Student: The site on this polymerase nucleotidyl transferase domain-containing protein has an aspartate on a strand, with hydrophobic residues nearby. What does a nanobody make of it?

The target is: MDKEGLRQFKGEVSKGHDISKLILFGSTARGRYNKESDVDLILVGNEFKDKSILKRPVDFYLEWNLDMPVDFICFTPEEFEEKSKHIGIVSEALKEGIEI

The starting nanobody, numbered sequentially along its chain, is: QVQLVESGGGLVQAGGSLRLSCAASGFTSDNYVVWWYRQAPGKEREWVAAIVAGADITWYADSVKGRFTISRDNAKNTVYLQMNSLKPEDTAVYYCNVRILTEDGDIYHYWGQGTQVTVSA

Predicted starting complex, target first:
Amino acid sequence: MDKEGLRQFKGEVSKGHDISKLILFGSTARGRYNKESDVDLILVGNEFKDKSILKRPVDFYLEWNLDMPVDFICFTPEEFEEKSKHIGIVSEALKEGIEI
Amino acid sequence: QVQLVESGGGLVQAGGSLRLSCAASGFTSDNYVVWWYRQAPGKEREWVAAIVAGADITWYADSVKGRFTISRDNAKNTVYLQMNSLKPEDTAVYYCNVRILTEDGDIYHYWGQGTQVTVSA
């Protein structure tokens, strides 16, 4: 993966968004019906409060400029901490992911 | 059961046009992303275009910019890939890939069976 491109992306989105973490990981476990081969990014930030989890990624798709497929999953810091206590996507990302 | 059916492939002369369709069924979310991929014999699968459903945000690979247009018919839950100025290098099986984000924060990927596009010189 292009980690330098991801650092630049994080820098650009942080200019207009309150983002505290960006975690890169692969998610083959998420393709229960199909093979996974794409980049998964978890974004953590206070701005996601009061926003549906389904609508949170839209702005980041707008700003995405790397030549690769991407999935965004966005949590508040409180949600991220709570999900880290259970088996799931956050605990997988903390175990096997790379904080950018 | 989620099903994706690609259609619209065929044989066309260089410089011609085709429109591919990806018809999706078996899910109720309006929040999904569709990626078109292609795979030529002996090559790795590569993405060519994508659209965020509901927001109509689109992307194109450099190799197809200005020639391909992705669009969505909201009423039919169908995504189209309009392919103009086709070249022999566009010959491949084209697949749609639907990515669905759930309220629990999970992302599921679904693939169609593919539709063959052959562009003759």

Tutor: That is target D71, which shares a salt-bridge partner, binder R99, with target D38. The nanobody also covers target L54, Y61, P69 and I73. All structures and binding effects here are inferred by computation, not observed. Each round modifies the parent, the best design so far.

Student: What does W59Y+L101F do?

Tutor: It is predicted to weaken binding. In CDR2, position 59 trades target Y61 for L62. In CDR3, phenylalanine keeps target P57 but loses L54. Either aromatic may fit less well than the residue it replaces.

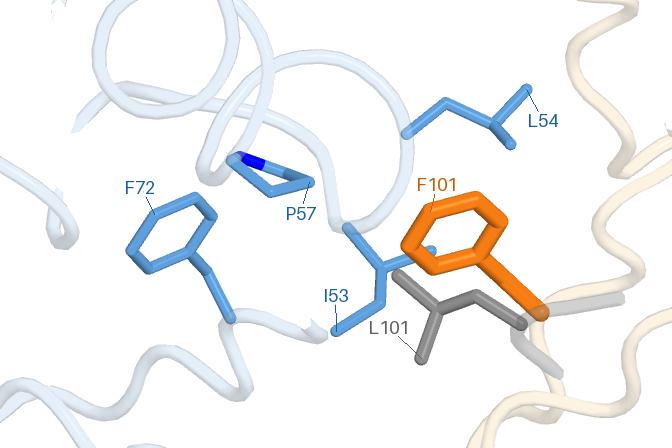
L101F near target L54 and P57, with the old side chain gray, the new one orange and target residues blue. Throughout, dashed lines are the polar contacts of just the one model drawn; the description keeps to bonds found in a majority of the models.

Student: And V33P+A53L+I57V?

Tutor: The modelled interface deteriorates. Binder P33 in CDR1 still meets target Y61, V57 still meets target L62, and L53 finds no lasting partner. However, the nanobody moves, and its W47 loses a hydrogen bond to target D67. No single cause stands out.

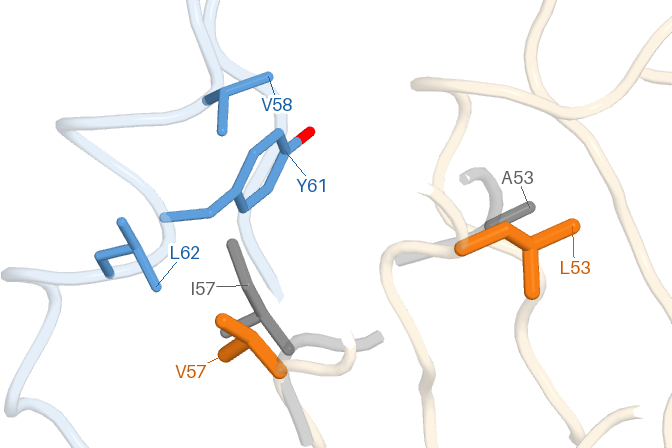
I57V and A53L with target V58, Y61 and L62.

Student: What about D106E in CDR3?

Tutor: The calculation is essentially indifferent, so the parent stays. The aspartate has no steady partner, whereas the longer glutamate rests against target I89 and hydrogen-bonds to its backbone. Those contacts alone bring no clear gain.

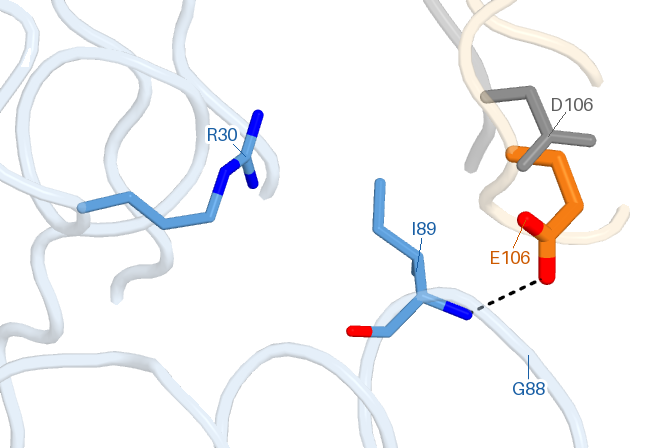
D106E with target G88 and I89.

Student: And A55V+D106E+Y108H?

Tutor: This is predicted to strengthen binding and becomes the parent. The nanobody repositions, and E106 now adds a salt bridge to target K83 while lying against G88 and I89. Binder V55 grazes target V58, Y61 and L62, where alanine brushes only V58. Position 108 has no steady contact either way. Since D106E alone is neutral, the gain seems to need at least one companion.

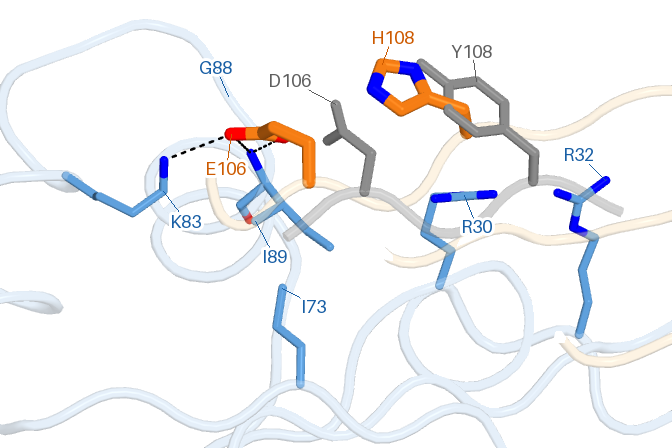
D106E and Y108H with target K83, G88 and I89.

Student: How does A50H+L101N fare?

Tutor: It is strongly disfavored by the calculation, which finds no reliable placement for the nanobody. In the parent, A50 in CDR2 sits against target P69, and L101 against target L54, P57 and I73. Polar groups plausibly suit these nonpolar surfaces poorly.

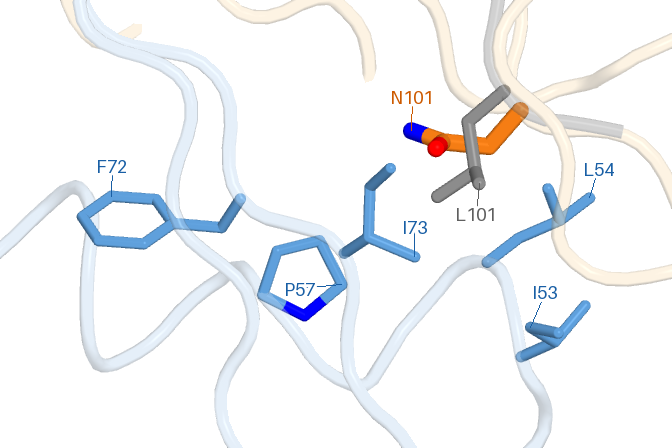
L101N with target L54, P57 and I73.

Student: What happens with D104E+E106L?

Tutor: The modelled interface deteriorates sharply. Binder 104 loses its backbone hydrogen bond to target K83. Leucine at 106 still touches target I89, but its side chain can supply neither the hydrogen bond there nor the K83 salt bridge. Releasing that lysine probably loosens CDR3.

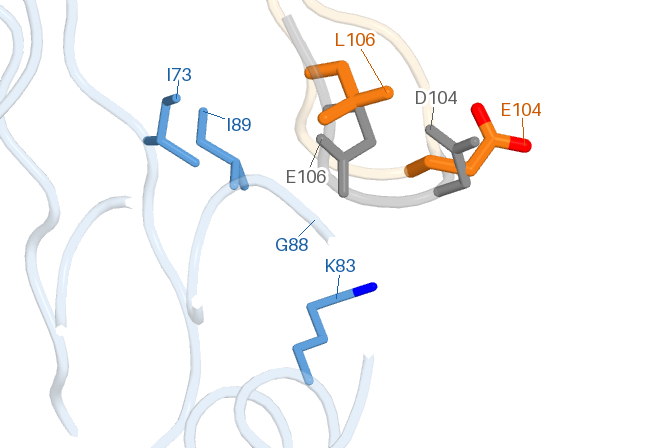
E106L and D104E with target K83, G88 and I89.

Student: And V33S?

Tutor: The calculation favors it, and it joins the parent. Valine only skims target Y61, V70 and D71, while serine hydrogen-bonds to D71. A small hydroxyl-bearing side chain appears to suit that carboxylate. Binder V55 also settles against target Y61.

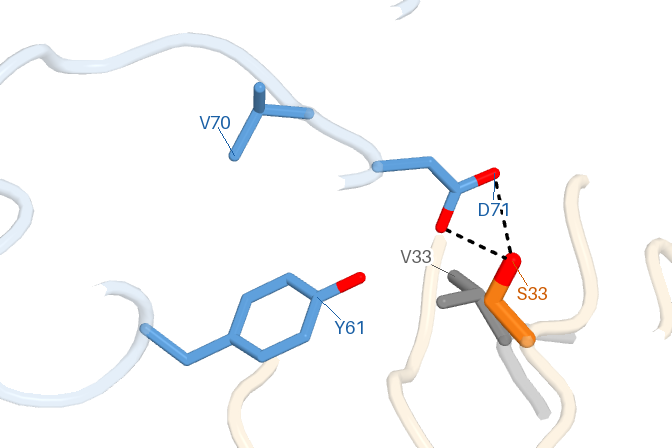
V33S with target Y61, V70 and D71.

Student: What does G105V do in CDR3?

Tutor: It is predicted to weaken binding greatly. Glycine lies lightly against target I53, I73, F75, K83 and I89. Valine presses on I53, I73 and F75, but binder L101 loses target L54 and I73. The added bulk may displace the loop, or the backbone may need glycine's flexibility.

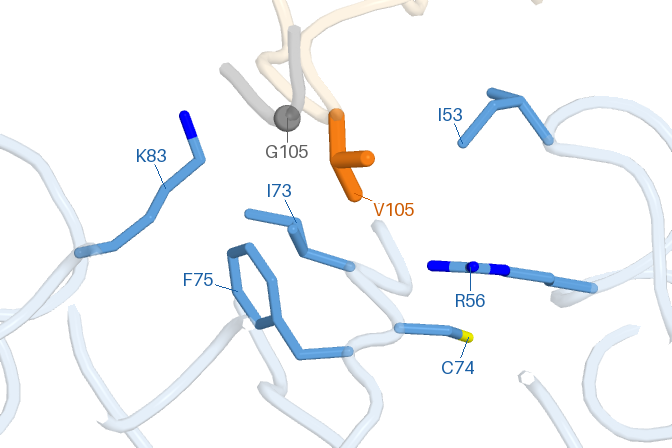
G105V with target I53, I73, F75 and K83.

Student: How about S33K+V55G+E106D?

Tutor: The set is disfavored by the calculation. Binder K33 turns the hydrogen bond to target D71 into a salt bridge, but G55 gives up target V58 and Y61, and the shorter D106 no longer bridges to target K83. Those losses may outweigh the new charge pair.

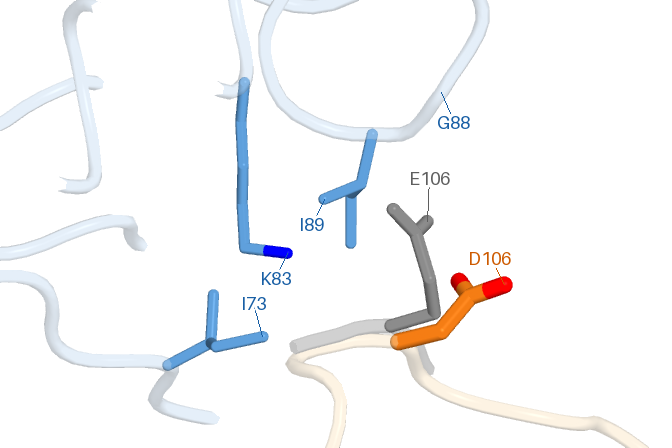
E106D with target K83, G88 and I89.

Student: And V55N?

Tutor: The modelled interface deteriorates markedly. Asparagine keeps target V58 but loses Y61. The nanobody slides, breaking hydrogen bonds from its S33 to target D71 and its W59 to the backbone of target M68. An amide seems a poor match for this hydrophobic helix face.

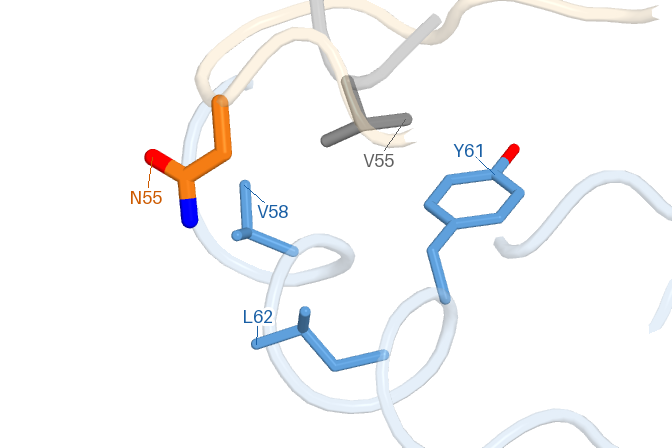
V55N with target V58, Y61 and L62.

Student: What comes of N31R+V55I+D104G?

Tutor: Predicted binding hardly changes, and the parent stands. In CDR1, R31 keeps target L54 and adds a hydrogen bond to its backbone. Binder I55 covers target V58 and Y61 as valine does. Binder G104 retains the bond to target K83, which uses the nanobody's backbone and so needs no side chain.

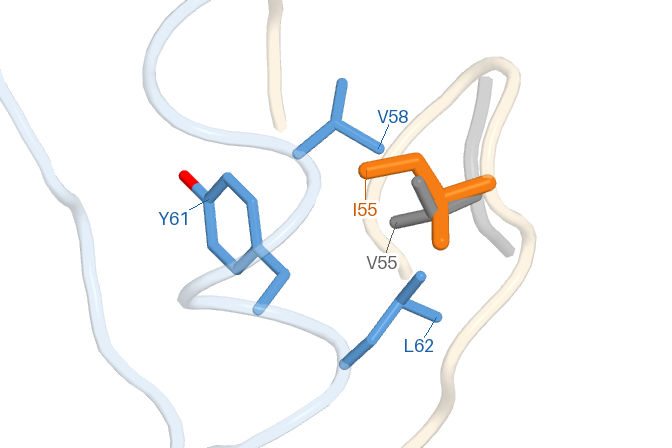
V55I with target V58, Y61 and L62.

Student: And A50Y+E106L?

Tutor: The calculation heavily disfavors the pair. Tyrosine leans on target P69, which alanine now only brushes, and hydrogen-bonds to the backbone of target V70. But leucine again forfeits the salt bridge to target K83, and binder W59 loses target W64 and its bond to M68. Either substitution could be responsible.

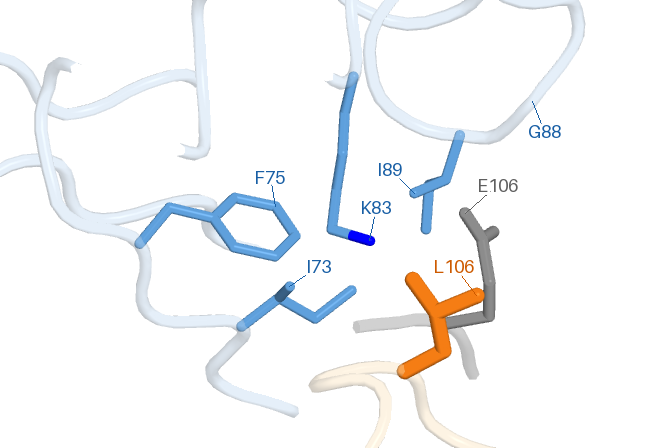
E106L with target F75, K83 and I89.

Student: What about W35Y in CDR1?

Tutor: Predicted binding weakens substantially. Tryptophan lies against target D38 and P69. Tyrosine keeps P69 and hydrogen-bonds to target D71 and the V70 backbone, yet the nanobody shifts and its S33 loses D71. The broader indole may hold an alignment that the new bonds cannot replace.

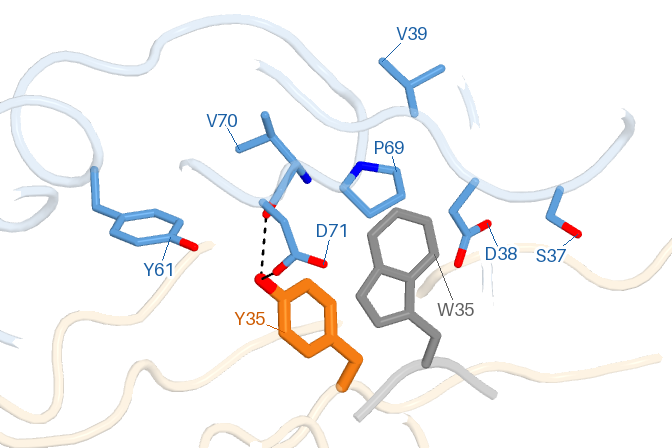
W35Y with target D38, P69, V70 and D71.

Student: And S33L+R99K+E106T?

Tutor: These are predicted to weaken binding severely, and no dependable complex emerges. Leucine cannot make serine's hydrogen bond to target D71, threonine has no charge for target K83, and lysine replaces the CDR3 arginine spanning target D38 and D71. Their separate effects are unknown.

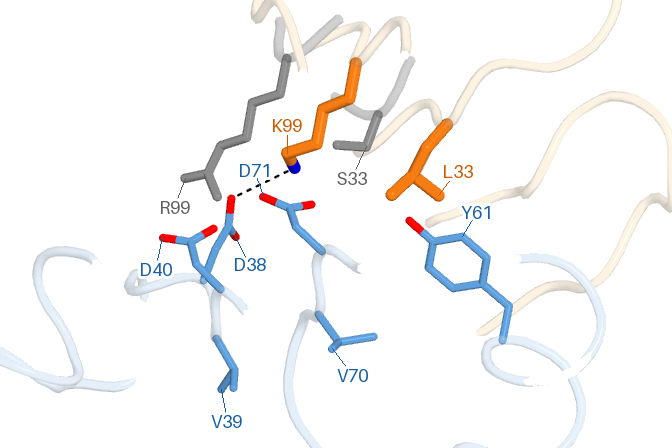
R99K and S33L with target D38, D40 and D71.

Student: How does N31A+I107L fare?

Tutor: The modelled interface improves, making this the parent. Binder A31 keeps the contact with target L54. In CDR3, isoleucine touches target I73 and I89, whereas leucine lies against D71 and I73. Binder R99 gains a salt bridge to target D40. Leucine's different branching may help seat the loop, though the credit belongs to the pair.

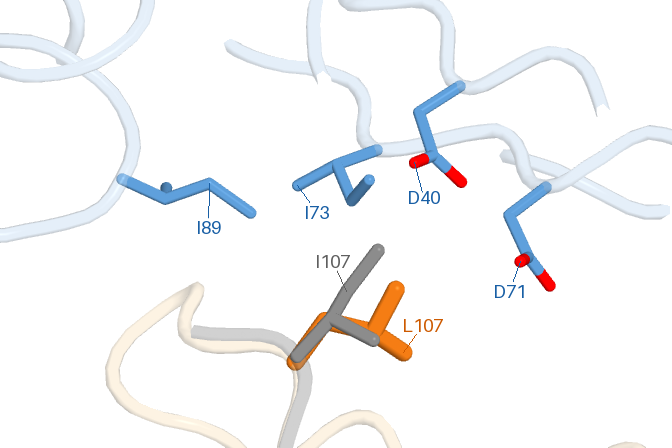
I107L with target D40, D71, I73 and I89.

Student: What does A31F+S33I+L101N do?

Tutor: It is strongly disfavored by the calculation. Binder 31 moves from target L54 to V58, and I33 touches target Y61 and D71 without serine's hydrogen bond. Binder N101 bonds to the backbone of target F72 but abandons L54 and I73. Uncovering that hydrophobic patch is a likely cost.

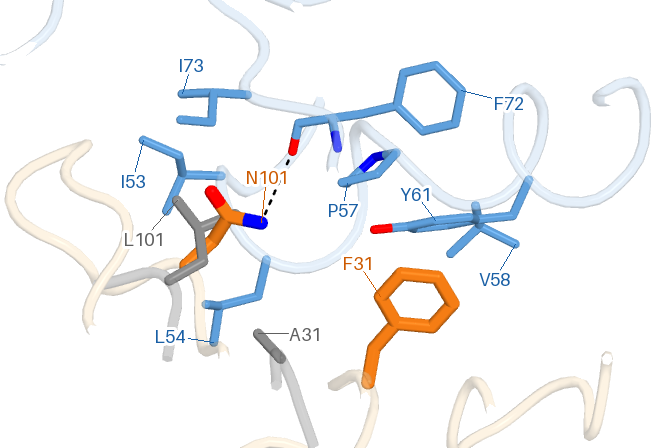
L101N and A31F with target L54, V58, F72 and I73.

Student: And L101M+G105S?

Tutor: The modelled interface deteriorates badly. Methionine keeps target I73 but swaps L54 for I53, while serine presses against target F75 and K83, which glycine only skims. Binder A31 and E103 also leave target L54. Even modest changes may disturb how this loop sits.

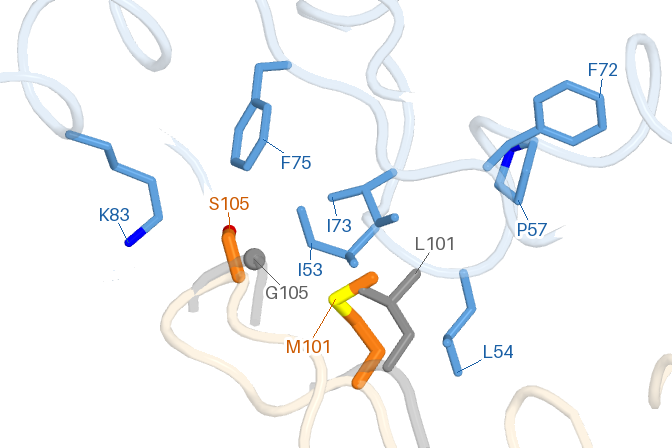
L101M and G105S with target I53, L54, I73, F75 and K83.

Student: What about A50I+V52G in CDR2?

Tutor: Together they are predicted to weaken binding considerably. Isoleucine meets target P69 just as alanine does, while glycine removes valine's contact with target Y61. Binder R99 also loses target D40. A gap beside the tyrosine or crowding at the proline could explain it.

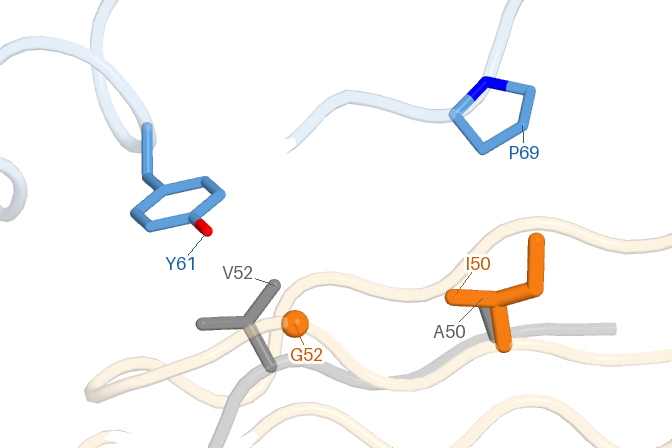
A50I and V52G with target Y61 and P69.

Student: And A50H+I57T+R99K?

Tutor: The calculation disfavors this by a wide margin. Binder H50 keeps target P69 and adds a hydrogen bond to D71, and K99 preserves the salt bridges to target D38, D40 and D71. However, T57 lets go of target Y61 and L62, and binder W59 loses target M68. Lost CDR2 packing may matter more than the retained charges.

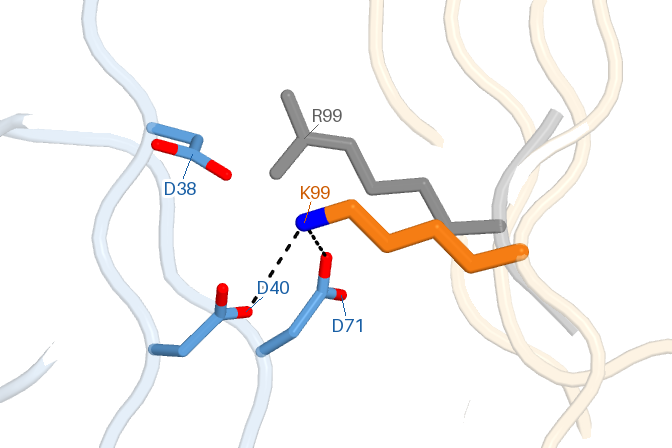
R99K with target D38, D40 and D71.

Student: Which design comes out on top?

Tutor: The one carrying N31A+V33S+A55V+D106E+I107L+Y108H. It has a confidently modelled interface and is predicted to bind far better than the start.

Its sequence is: QVQLVESGGGLVQAGGSLRLSCAASGFTSDAYSVWWYRQAPGKEREWVAAIVAGVDITWYADSVKGRFTISRDNAKNTVYLQMNSLKPEDTAVYYCNVRILTEDGELHHYWGQGTQVTVSA

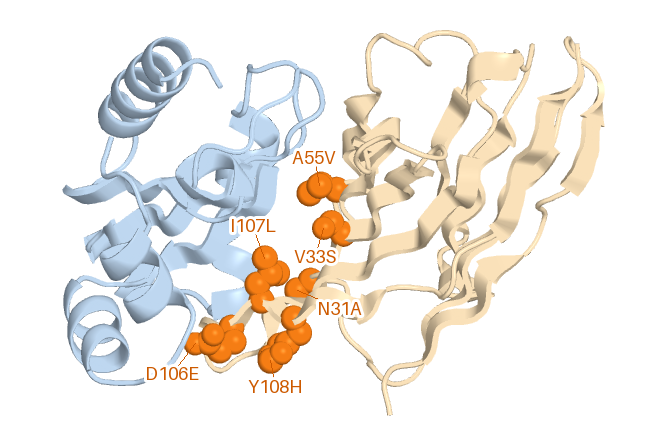
The final complex, with the target pale blue, the binder pale orange and side chains that differ from the start as orange spheres.

Student: So what does this target want from a binder?

Tutor: The predictions favor polar partners for its charges: binder R99 against target D38, D40 and D71, a small hydroxyl at 33 for D71, and glutamate at 106 to reach K83 and the I89 backbone.

Around these they favor fitted hydrophobic side chains. Binder W35 covers target P69, W59 spans Y61 and the W64 to V70 stretch, V52 and I57 meet Y61, and L101 and L107 share I73. Position 55 suits valine, and apparently isoleucine.

They argue against valine in place of G105, tyrosine at 35 and asparagine at 55. Less certainly, because the substitutions come in groups, they discourage enlarging A50, replacing L101, trimming V52 or I57, and removing the charge at 106. A new hydrogen bond is no help in itself if the surrounding contacts come apart.